# Nanobody substitutions against a MarR family regulator

The target is a MarR family DNA-binding transcriptional regulator from Belnapia.

Target sequence: MSDDPDRQLQILCKTFLSEIRSDQPDLNLRQLAVLLVVYQTDELQTVRGLAKHLNISKPAVTRALDRLGEFGLVRREIDPKDRRSVLVQRTAGGAVMVRRLEAAMAQAVIILEPRATGQDKAGL

Starting nanobody, numbered sequentially along the chain: QLQLVESGGGLVQAGGSMRLSCAASGTILFMPMGWHRQAPGKQRELVAKIDVLSIKYDDSVKGRFTISRDNTKNTVYLQMNSLKVEDTAVYYCAATRTSGEPETYWGQGTQVTVSS

The two are predicted to dock like this:
Amino acid sequence: MSDDPDRQLQILCKTFLSEIRSDQPDLNLRQLAVLLVVYQTDELQTVRGLAKHLNISKPAVTRALDRLGEFGLVRREIDPKDRRSVLVQRTAGGAVMVRRLEAAMAQAVIILEPRATGQDKAGL
Amino acid sequence: QLQLVESGGGLVQAGGSMRLSCAASGTILFMPMGWHRQAPGKQRELVAKIDVLSIKYDDSVKGRFTISRDNTKNTVYLQMNSLKVEDTAVYYCAATRTSGEPETYWGQGTQVTVSS
């Protein structure tokens, strides 16, 4: 079955190799984690909430959001209902990047499937 | 189009247990997932939801129900223990795509009937 720890690590490795080889923004681990959390939670995240969830300082969250914002992957606004709270908004660009990452992982799964007769992706 | 199929429902006596499954036709790895229920004559209500950060339950099921997911099988589960007659409902699986315009995908539902 597909819950083999070695296969999971290989899928992760292949996914990151695909991203490194692309022309996409080179995000560090913290920036990538913030991006993924923002796009995979029902509720909008706050700077304070991200700091708590990720166990990092608010300034570290702000620096990650600054960098993501430079690439158009998130934007921030003051919460109109709580002016001490900064909401992290999603963007069309961030949505495209997250969907692209999902596709890269799906491709890694295909590449690592046990060999079936006749399947050949020509090593592209 | 992502499709969700619930299974595992049926008839159970009060105090019993039941496990619901929700199989997805594609990856749910990055999607918030949830279970909702609709009892006869009532509105559909949230039972449990799970996203990358948290798990949340309706107060009426806390301590009795457990949501979980197996992303490698594209499946979400609802373990229901200590069932009560008031848990009788059609249970629906939901998946939310949060990139771009939010969109919720629903299953067809599975009936859970708890007899006293």

All structures and outcomes here come from computed predictions of the interface, not from measurements of binding.

## Round 1: T98V

Q: The binder's Thr98, in CDR3, hydrogen-bonds to the backbone of target Tyr39. What happens when valine replaces it?

A: The variant scores about level with the starting design, which is retained. Val98 rests against target Asp42 and Arg90, perhaps offsetting the lost hydrogen bond. Binder Asp51 also loses its hydrogen bond to the backbone of target Asp42.

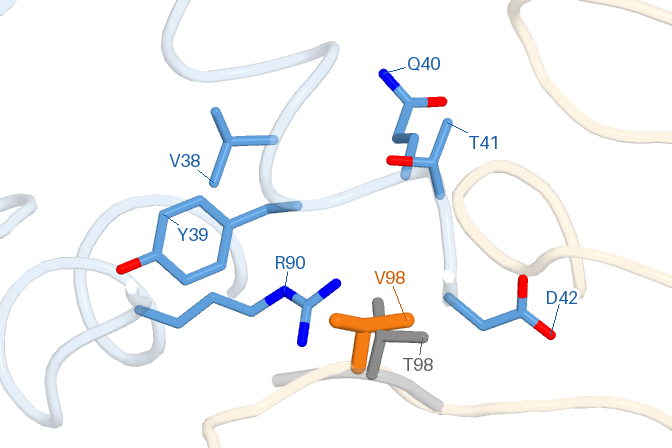
T98V, with the old side chain gray, the new one orange and target residues, including Tyr39, Asp42 and Arg90, blue. Here and below, any dashes link polar atoms that lie close in one sampled model; only those that persist from model to model count as bonds in the text.

## Round 2: P102L

Q: Pro102, in the binder's CDR3, has no consistent contact with the target. How does leucine fare there?

A: The substitution is computed to be roughly neutral and is set aside. Leu102 reaches target Asp42, but binder Asp51 again loses its hydrogen bond, and the effects may cancel.

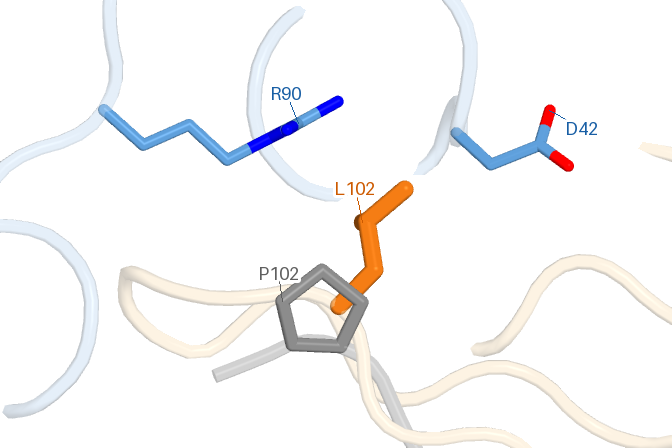
P102L with target Asp42 and Arg90.

## Round 3: S54G

Q: The binder's Ser54, in CDR2, makes no lasting target contact. What follows from changing it to glycine?

A: This variant scores above the start and becomes the best design so far. Gly54 makes no lasting contact either. Binder Thr98 now touches target Thr41, while binder Asp51 gives up its hydrogen bond and lies near the like charges of target Asp42 and Glu43. These contacts do not explain the gain, though glycine may let the loop settle differently.

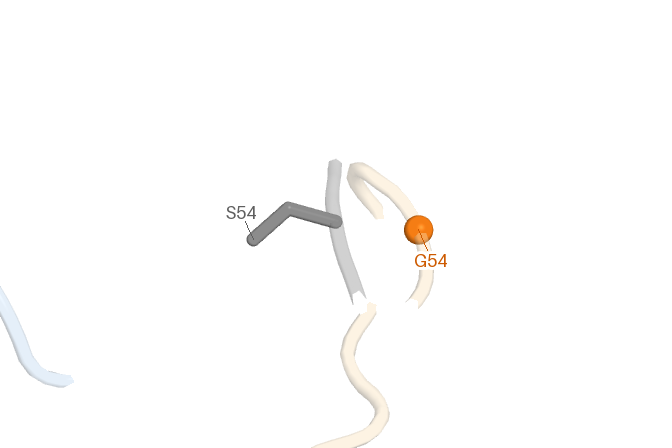
S54G, with no target residue near enough to be drawn.

## Round 4: P102L

Q: With Gly54 in place, binder Pro102 just grazes target Asp42 and Arg90. What does leucine do in this setting?

A: The result is expected to be a stronger binder, and S54G/P102L is carried forward. Leu102 lies against both target residues, so its longer side chain probably closes a gap. Binder Asp51 has already lost its hydrogen bond, which may be why the outcome differs from round 2.

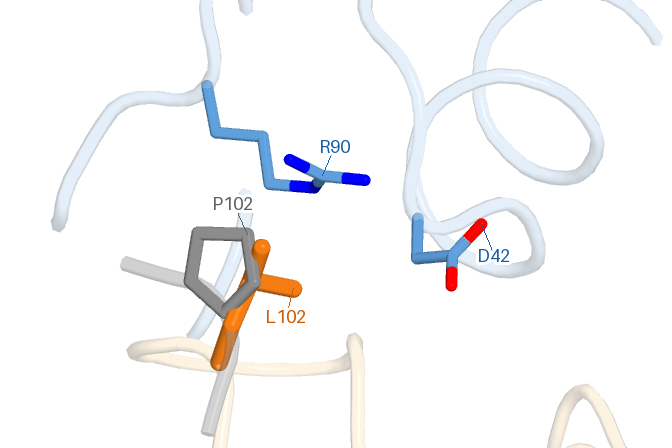
P102L beside target Asp42 and Arg90.

## Round 5: T98V

Q: Binder Thr98 still hydrogen-bonds to the backbone of target Tyr39 and touches target Thr41 and Asp42. How does valine compare?

A: It is computed to be favorable, making S54G/T98V/P102L the best design so far. Val98 sits against target Tyr39 and Arg90, and binder Pro32 regains a contact with target Asp42. Valine keeps threonine's branched shape but has a methyl for the hydroxyl, which may suit the tyrosine. Given round 1, the benefit seems to depend on the earlier substitutions.

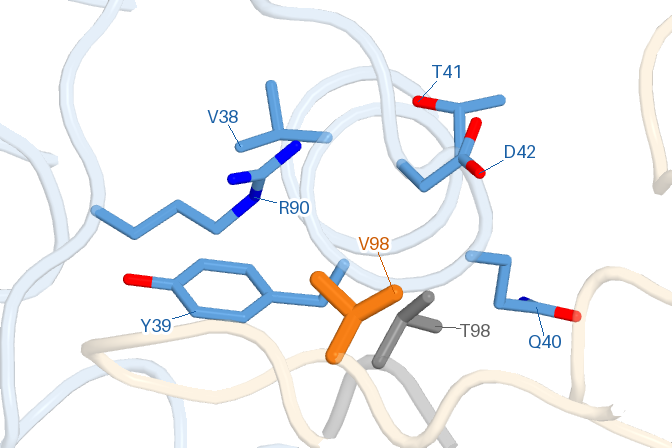
T98V with target Val38 through Asp42, and Arg90.

## Round 6: V52T

Q: Val52, in the binder's CDR2, leans on target Gln40. What is the effect of threonine?

A: The variant scores below the best design so far and is dropped. Thr52 keeps the same contact, so the likely cost is a polar hydroxyl in a partly covered spot, with no new hydrogen bond to the target.

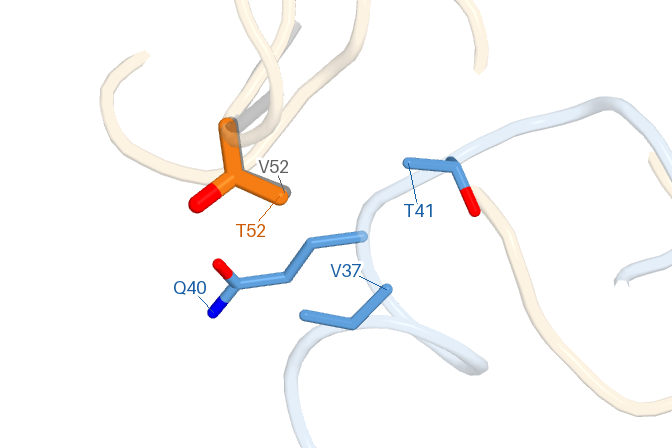
V52T with target Val37, Gln40 and Thr41.

## Round 7: M33L

Q: The binder's Met33, in CDR1, has no regular contact with the target. Does leucine change the prediction?

A: Binding is expected to be about the same, and methionine stays. Leu33 does not engage the target either, so this exchange of hydrophobic residues probably leaves the interface undisturbed.

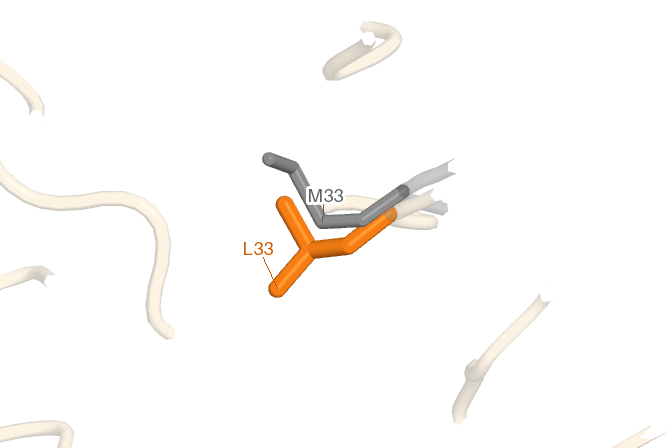
M33L, with no target residue within drawing range.

## Round 8: V98L

Q: Binder Val98 touches target Tyr39 and Arg90. What comes of lengthening it to leucine?

A: The design is expected to be a much weaker binder, so valine remains. Leu98 keeps those neighbors and adds target Gln40, Thr41 and Asp42, while binder Pro32 loses touch with that aspartate. The added contacts may reflect crowding of this stretch of the target.

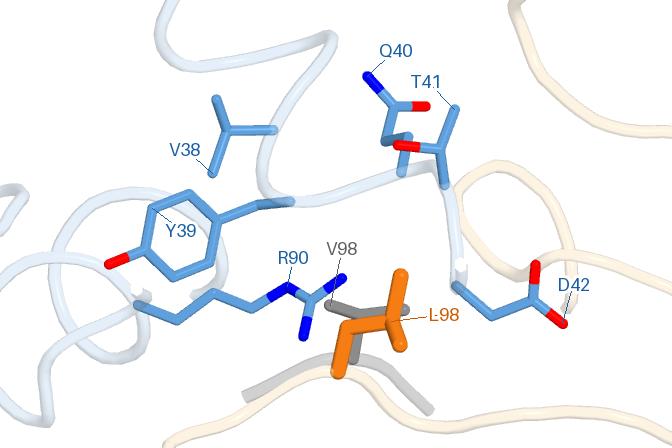
V98L among target Tyr39, Gln40, Thr41, Asp42 and Arg90.

## Round 9: R97Q

Q: Arg97, in the binder's CDR3, lies near another positive charge, target Arg99. How does neutral glutamine fare?

A: It scores far below the best design so far and is discarded. Gln97 has no stable target contact. Binder Thr96 and Val98 gain hydrogen bonds, but binder Phe30 and Pro32 both come away from target Gln40. Despite its charge, arginine may help hold CDR1 in position.

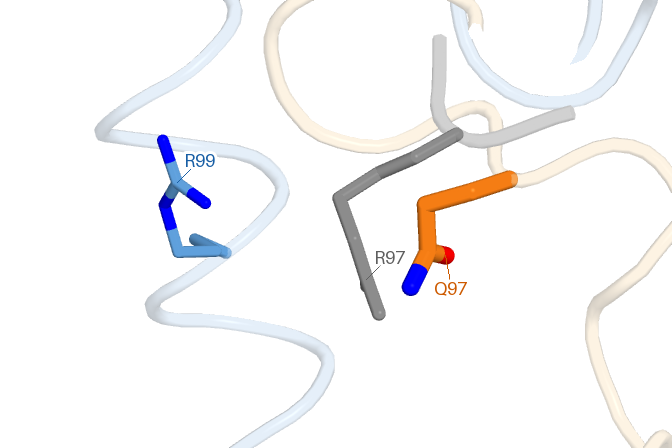
R97Q with target Arg99.

## Round 10: L53F

Q: The binder's Leu53, in CDR2, nestles against target Val37, Thr41 and His53. What does phenylalanine do here?

A: The substitution is computed to be highly unfavorable and is not kept. Phe53 retains those contacts and also reaches target Gln45. The contacts alone do not explain the drop, but a rigid, flat ring may fit this patch less well than leucine.

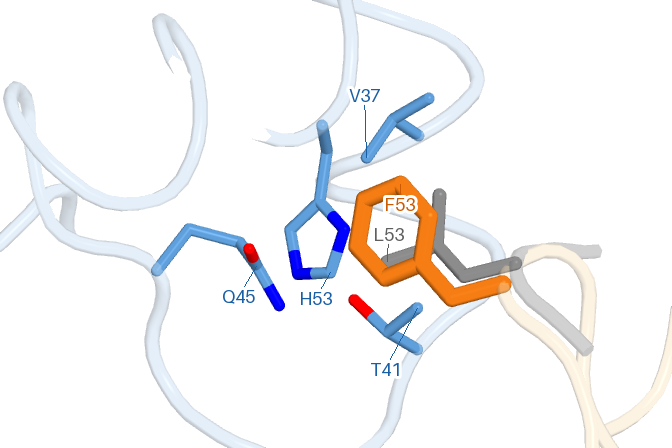
L53F with target Val37, Thr41, Gln45 and His53.

## Round 11: P32L

Q: Pro32, in the binder's CDR1, lies along target Gln40, Thr41 and Asp42, where a helix gives way to a loop. What if it becomes leucine?

A: A much weaker binder is expected, and proline stays. Leu32 touches only target Asp42. Binder Phe30 loses target Gln40, and binder Thr96 loses target Asp42. Proline's compact ring probably allows a close approach that its neighbors rely on.

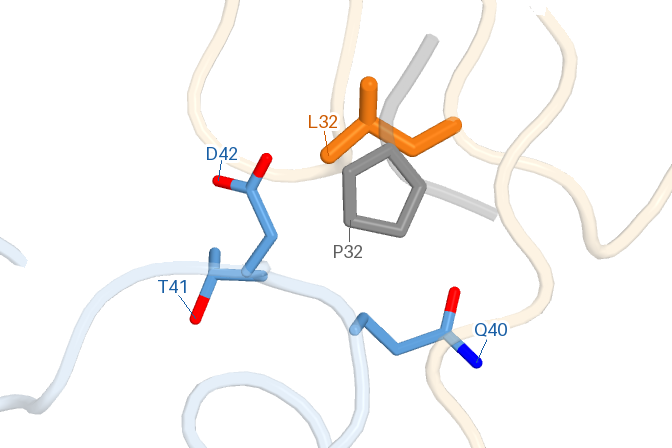
P32L with target Gln40, Thr41 and Asp42.

## Round 12: T96N

Q: Thr96, in the binder's CDR3, rests on target Asp42. How does asparagine compare?

A: This variant scores far below the best design so far, so threonine is retained. Asn96 still meets target Asp42, but binder Pro32 no longer does. Threonine's short, branched shape may matter for seating the aspartate.

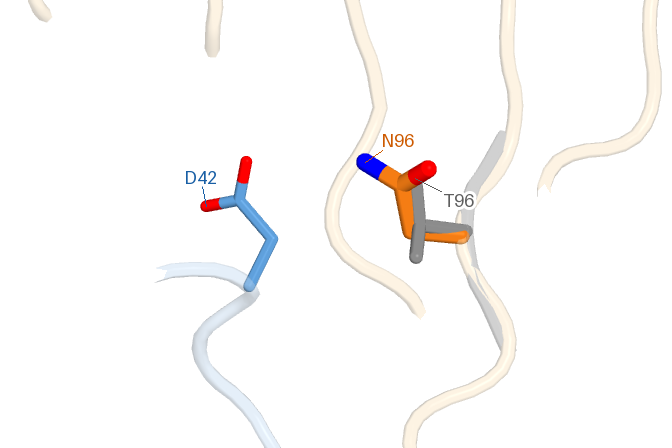
T96N with target Asp42.

## Round 13: V98H

Q: Binder Val98 offers target Tyr39 and Arg90 a nonpolar surface. What happens with histidine's polar ring?

A: Histidine is computed to be strongly unfavorable and is dropped. His98 keeps both contacts and hydrogen-bonds to target Arg90 and the backbone of target Thr41. However, the salt bridges from binder Lys49 to target Asp42 and from binder Lys56 to target Glu43 disappear. As with leucine, extra bulk may displace the target loop.

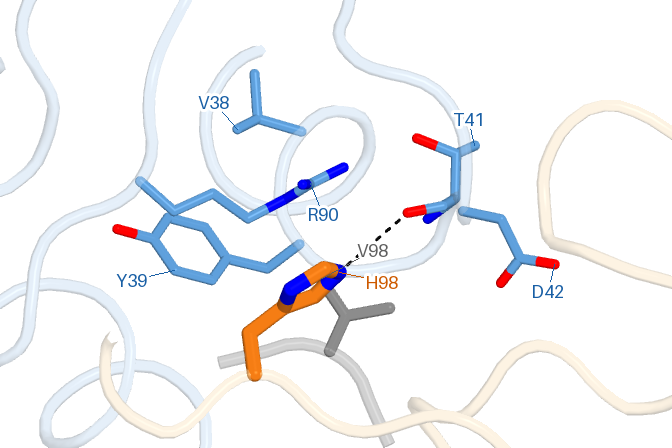
V98H with target Tyr39, Thr41, Asp42 and Arg90.

## Round 14: T96Y

Q: Binder Thr96 contacts target Asp42. What is predicted for tyrosine in its place?

A: The variant is expected to be a far weaker binder and is set aside. Tyr96 keeps the contact, and binder Lys49 now also presses against that aspartate. No lost contact accounts for this, but the results with asparagine and tyrosine together suggest little room beyond threonine's size.

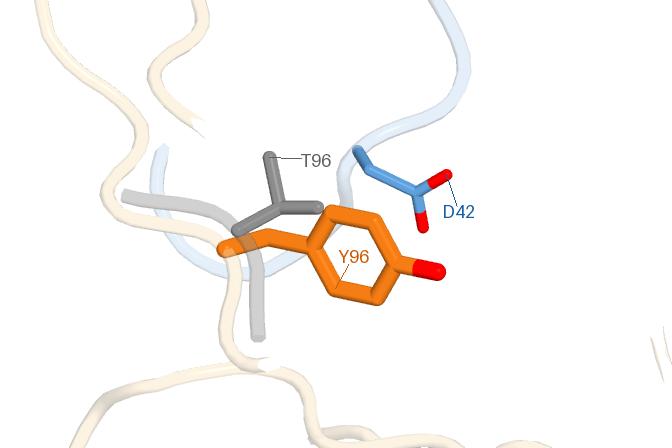
T96Y beside target Asp42.

## Round 15: V52F

Q: Binder Val52 sits against target Gln40. How does a larger hydrophobic residue, phenylalanine, fare?

A: It scores far below the best design so far, which keeps its valine. Phe52 touches target Val37 as well as Gln40, but the ring may be too bulky to lie comfortably against this helix.

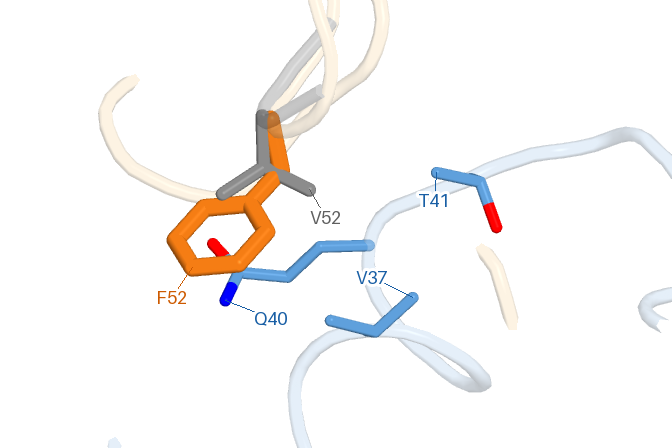
V52F with target Val37, Gln40 and Thr41.

## Round 16: V52Q

Q: What if binder Val52, next to target Gln40, becomes a glutamine itself?

A: The change is computed to be very unfavorable and is not adopted. Gln52 keeps the contact and adds a hydrogen bond to target Gln40, which may not repay the cost of ordering and desolvating a long polar side chain. The threonine, phenylalanine and glutamine results together suggest a site for something small and nonpolar.

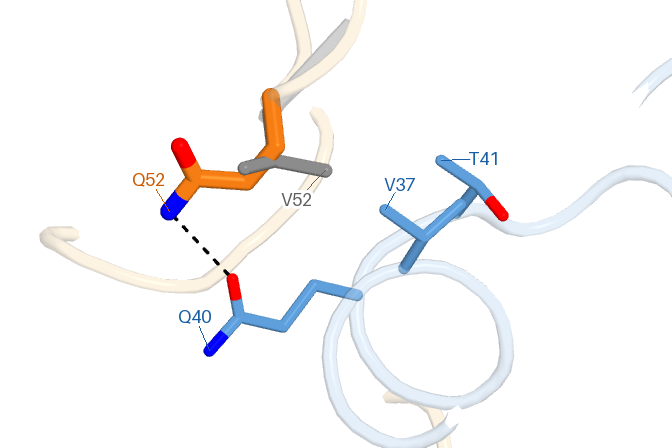
V52Q near target Val37, Gln40 and Thr41.

## Round 17: P32Q

Q: Binder Pro32 spans target Gln40, Thr41 and Asp42. What does glutamine do there?

A: The design is expected to be a much weaker binder, so proline remains. Gln32 trades those contacts for a hydrogen bond to target Asp42, and binder Arg97 gains a salt bridge to target Glu102. As with leucine, binder Phe30 leaves target Gln40 and binder Thr96 leaves target Asp42, again suggesting that proline's shape organizes this region.

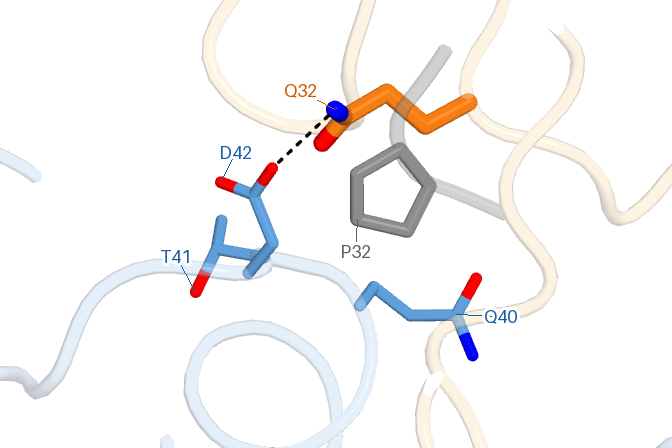
P32Q with target Gln40, Thr41 and Asp42.

## Round 18: L102H

Q: In the best design so far, binder Leu102 lies against target Asp42. How does histidine compare?

A: It scores far below leucine and is discarded. His102 only brushes target Asp42 and Arg90. Binder Lys49 loses its salt bridge to target Asp42, as does binder Lys56 to target Glu43. Leucine may steady this acidic loop better than either proline or histidine.

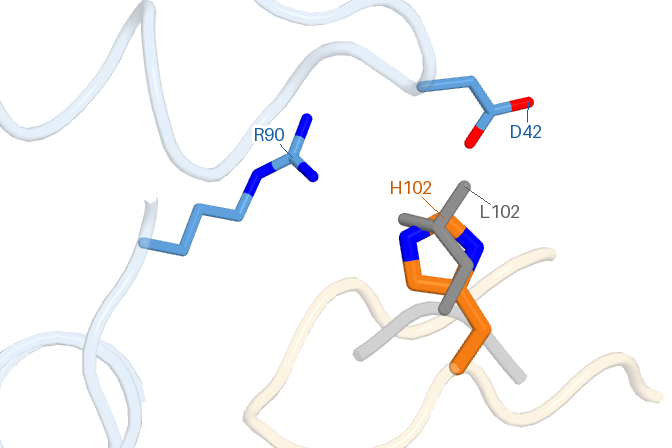
L102H with target Asp42 and Arg90.

## S54G/T98V/P102L and what the target wants

The overall best design carries S54G/T98V/P102L. It scores far above the start, and its interface is predicted with moderate confidence.

Final sequence: QLQLVESGGGLVQAGGSMRLSCAASGTILFMPMGWHRQAPGKQRELVAKIDVLGIKYDDSVKGRFTISRDNTKNTVYLQMNSLKVEDTAVYYCAATRVSGELETYWGQGTQVTVSS

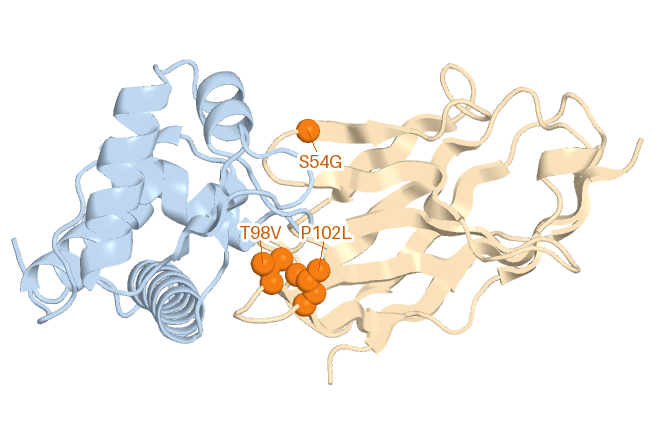
The final complex, with the target pale blue, the binder pale orange and the side chains that differ from the start as orange spheres.

The predictions favor a binder fitted closely around target Tyr39 through Glu43. In CDR1, they favor compact Pro32 against target Gln40 to Asp42, accompanied by binder Phe30 on target Gln40, Glu102 and Met105.

In the binder's CDR2, they favor small, nonpolar Val52, aliphatic Leu53 and flexible Gly54. Binder Lys49 and Lys56 pair with the target's acidic loop. Neither is substituted directly, but losing salt bridges there accompanies large predicted setbacks.

In CDR3, the preferred binder residues are short, branched Thr96 and nonpolar Leu102 on target Asp42, and Val98 on target Tyr39 and Arg90. Binder Arg97 is preferred to glutamine despite the nearby positive charge.

The predictions argue against larger side chains at binder positions 32, 52, 53, 96 and 98, and against polar ones at 52 and 102. An added contact or hydrogen bond is a poor guide here, especially when existing contacts with target Gln40 or Asp42 give way.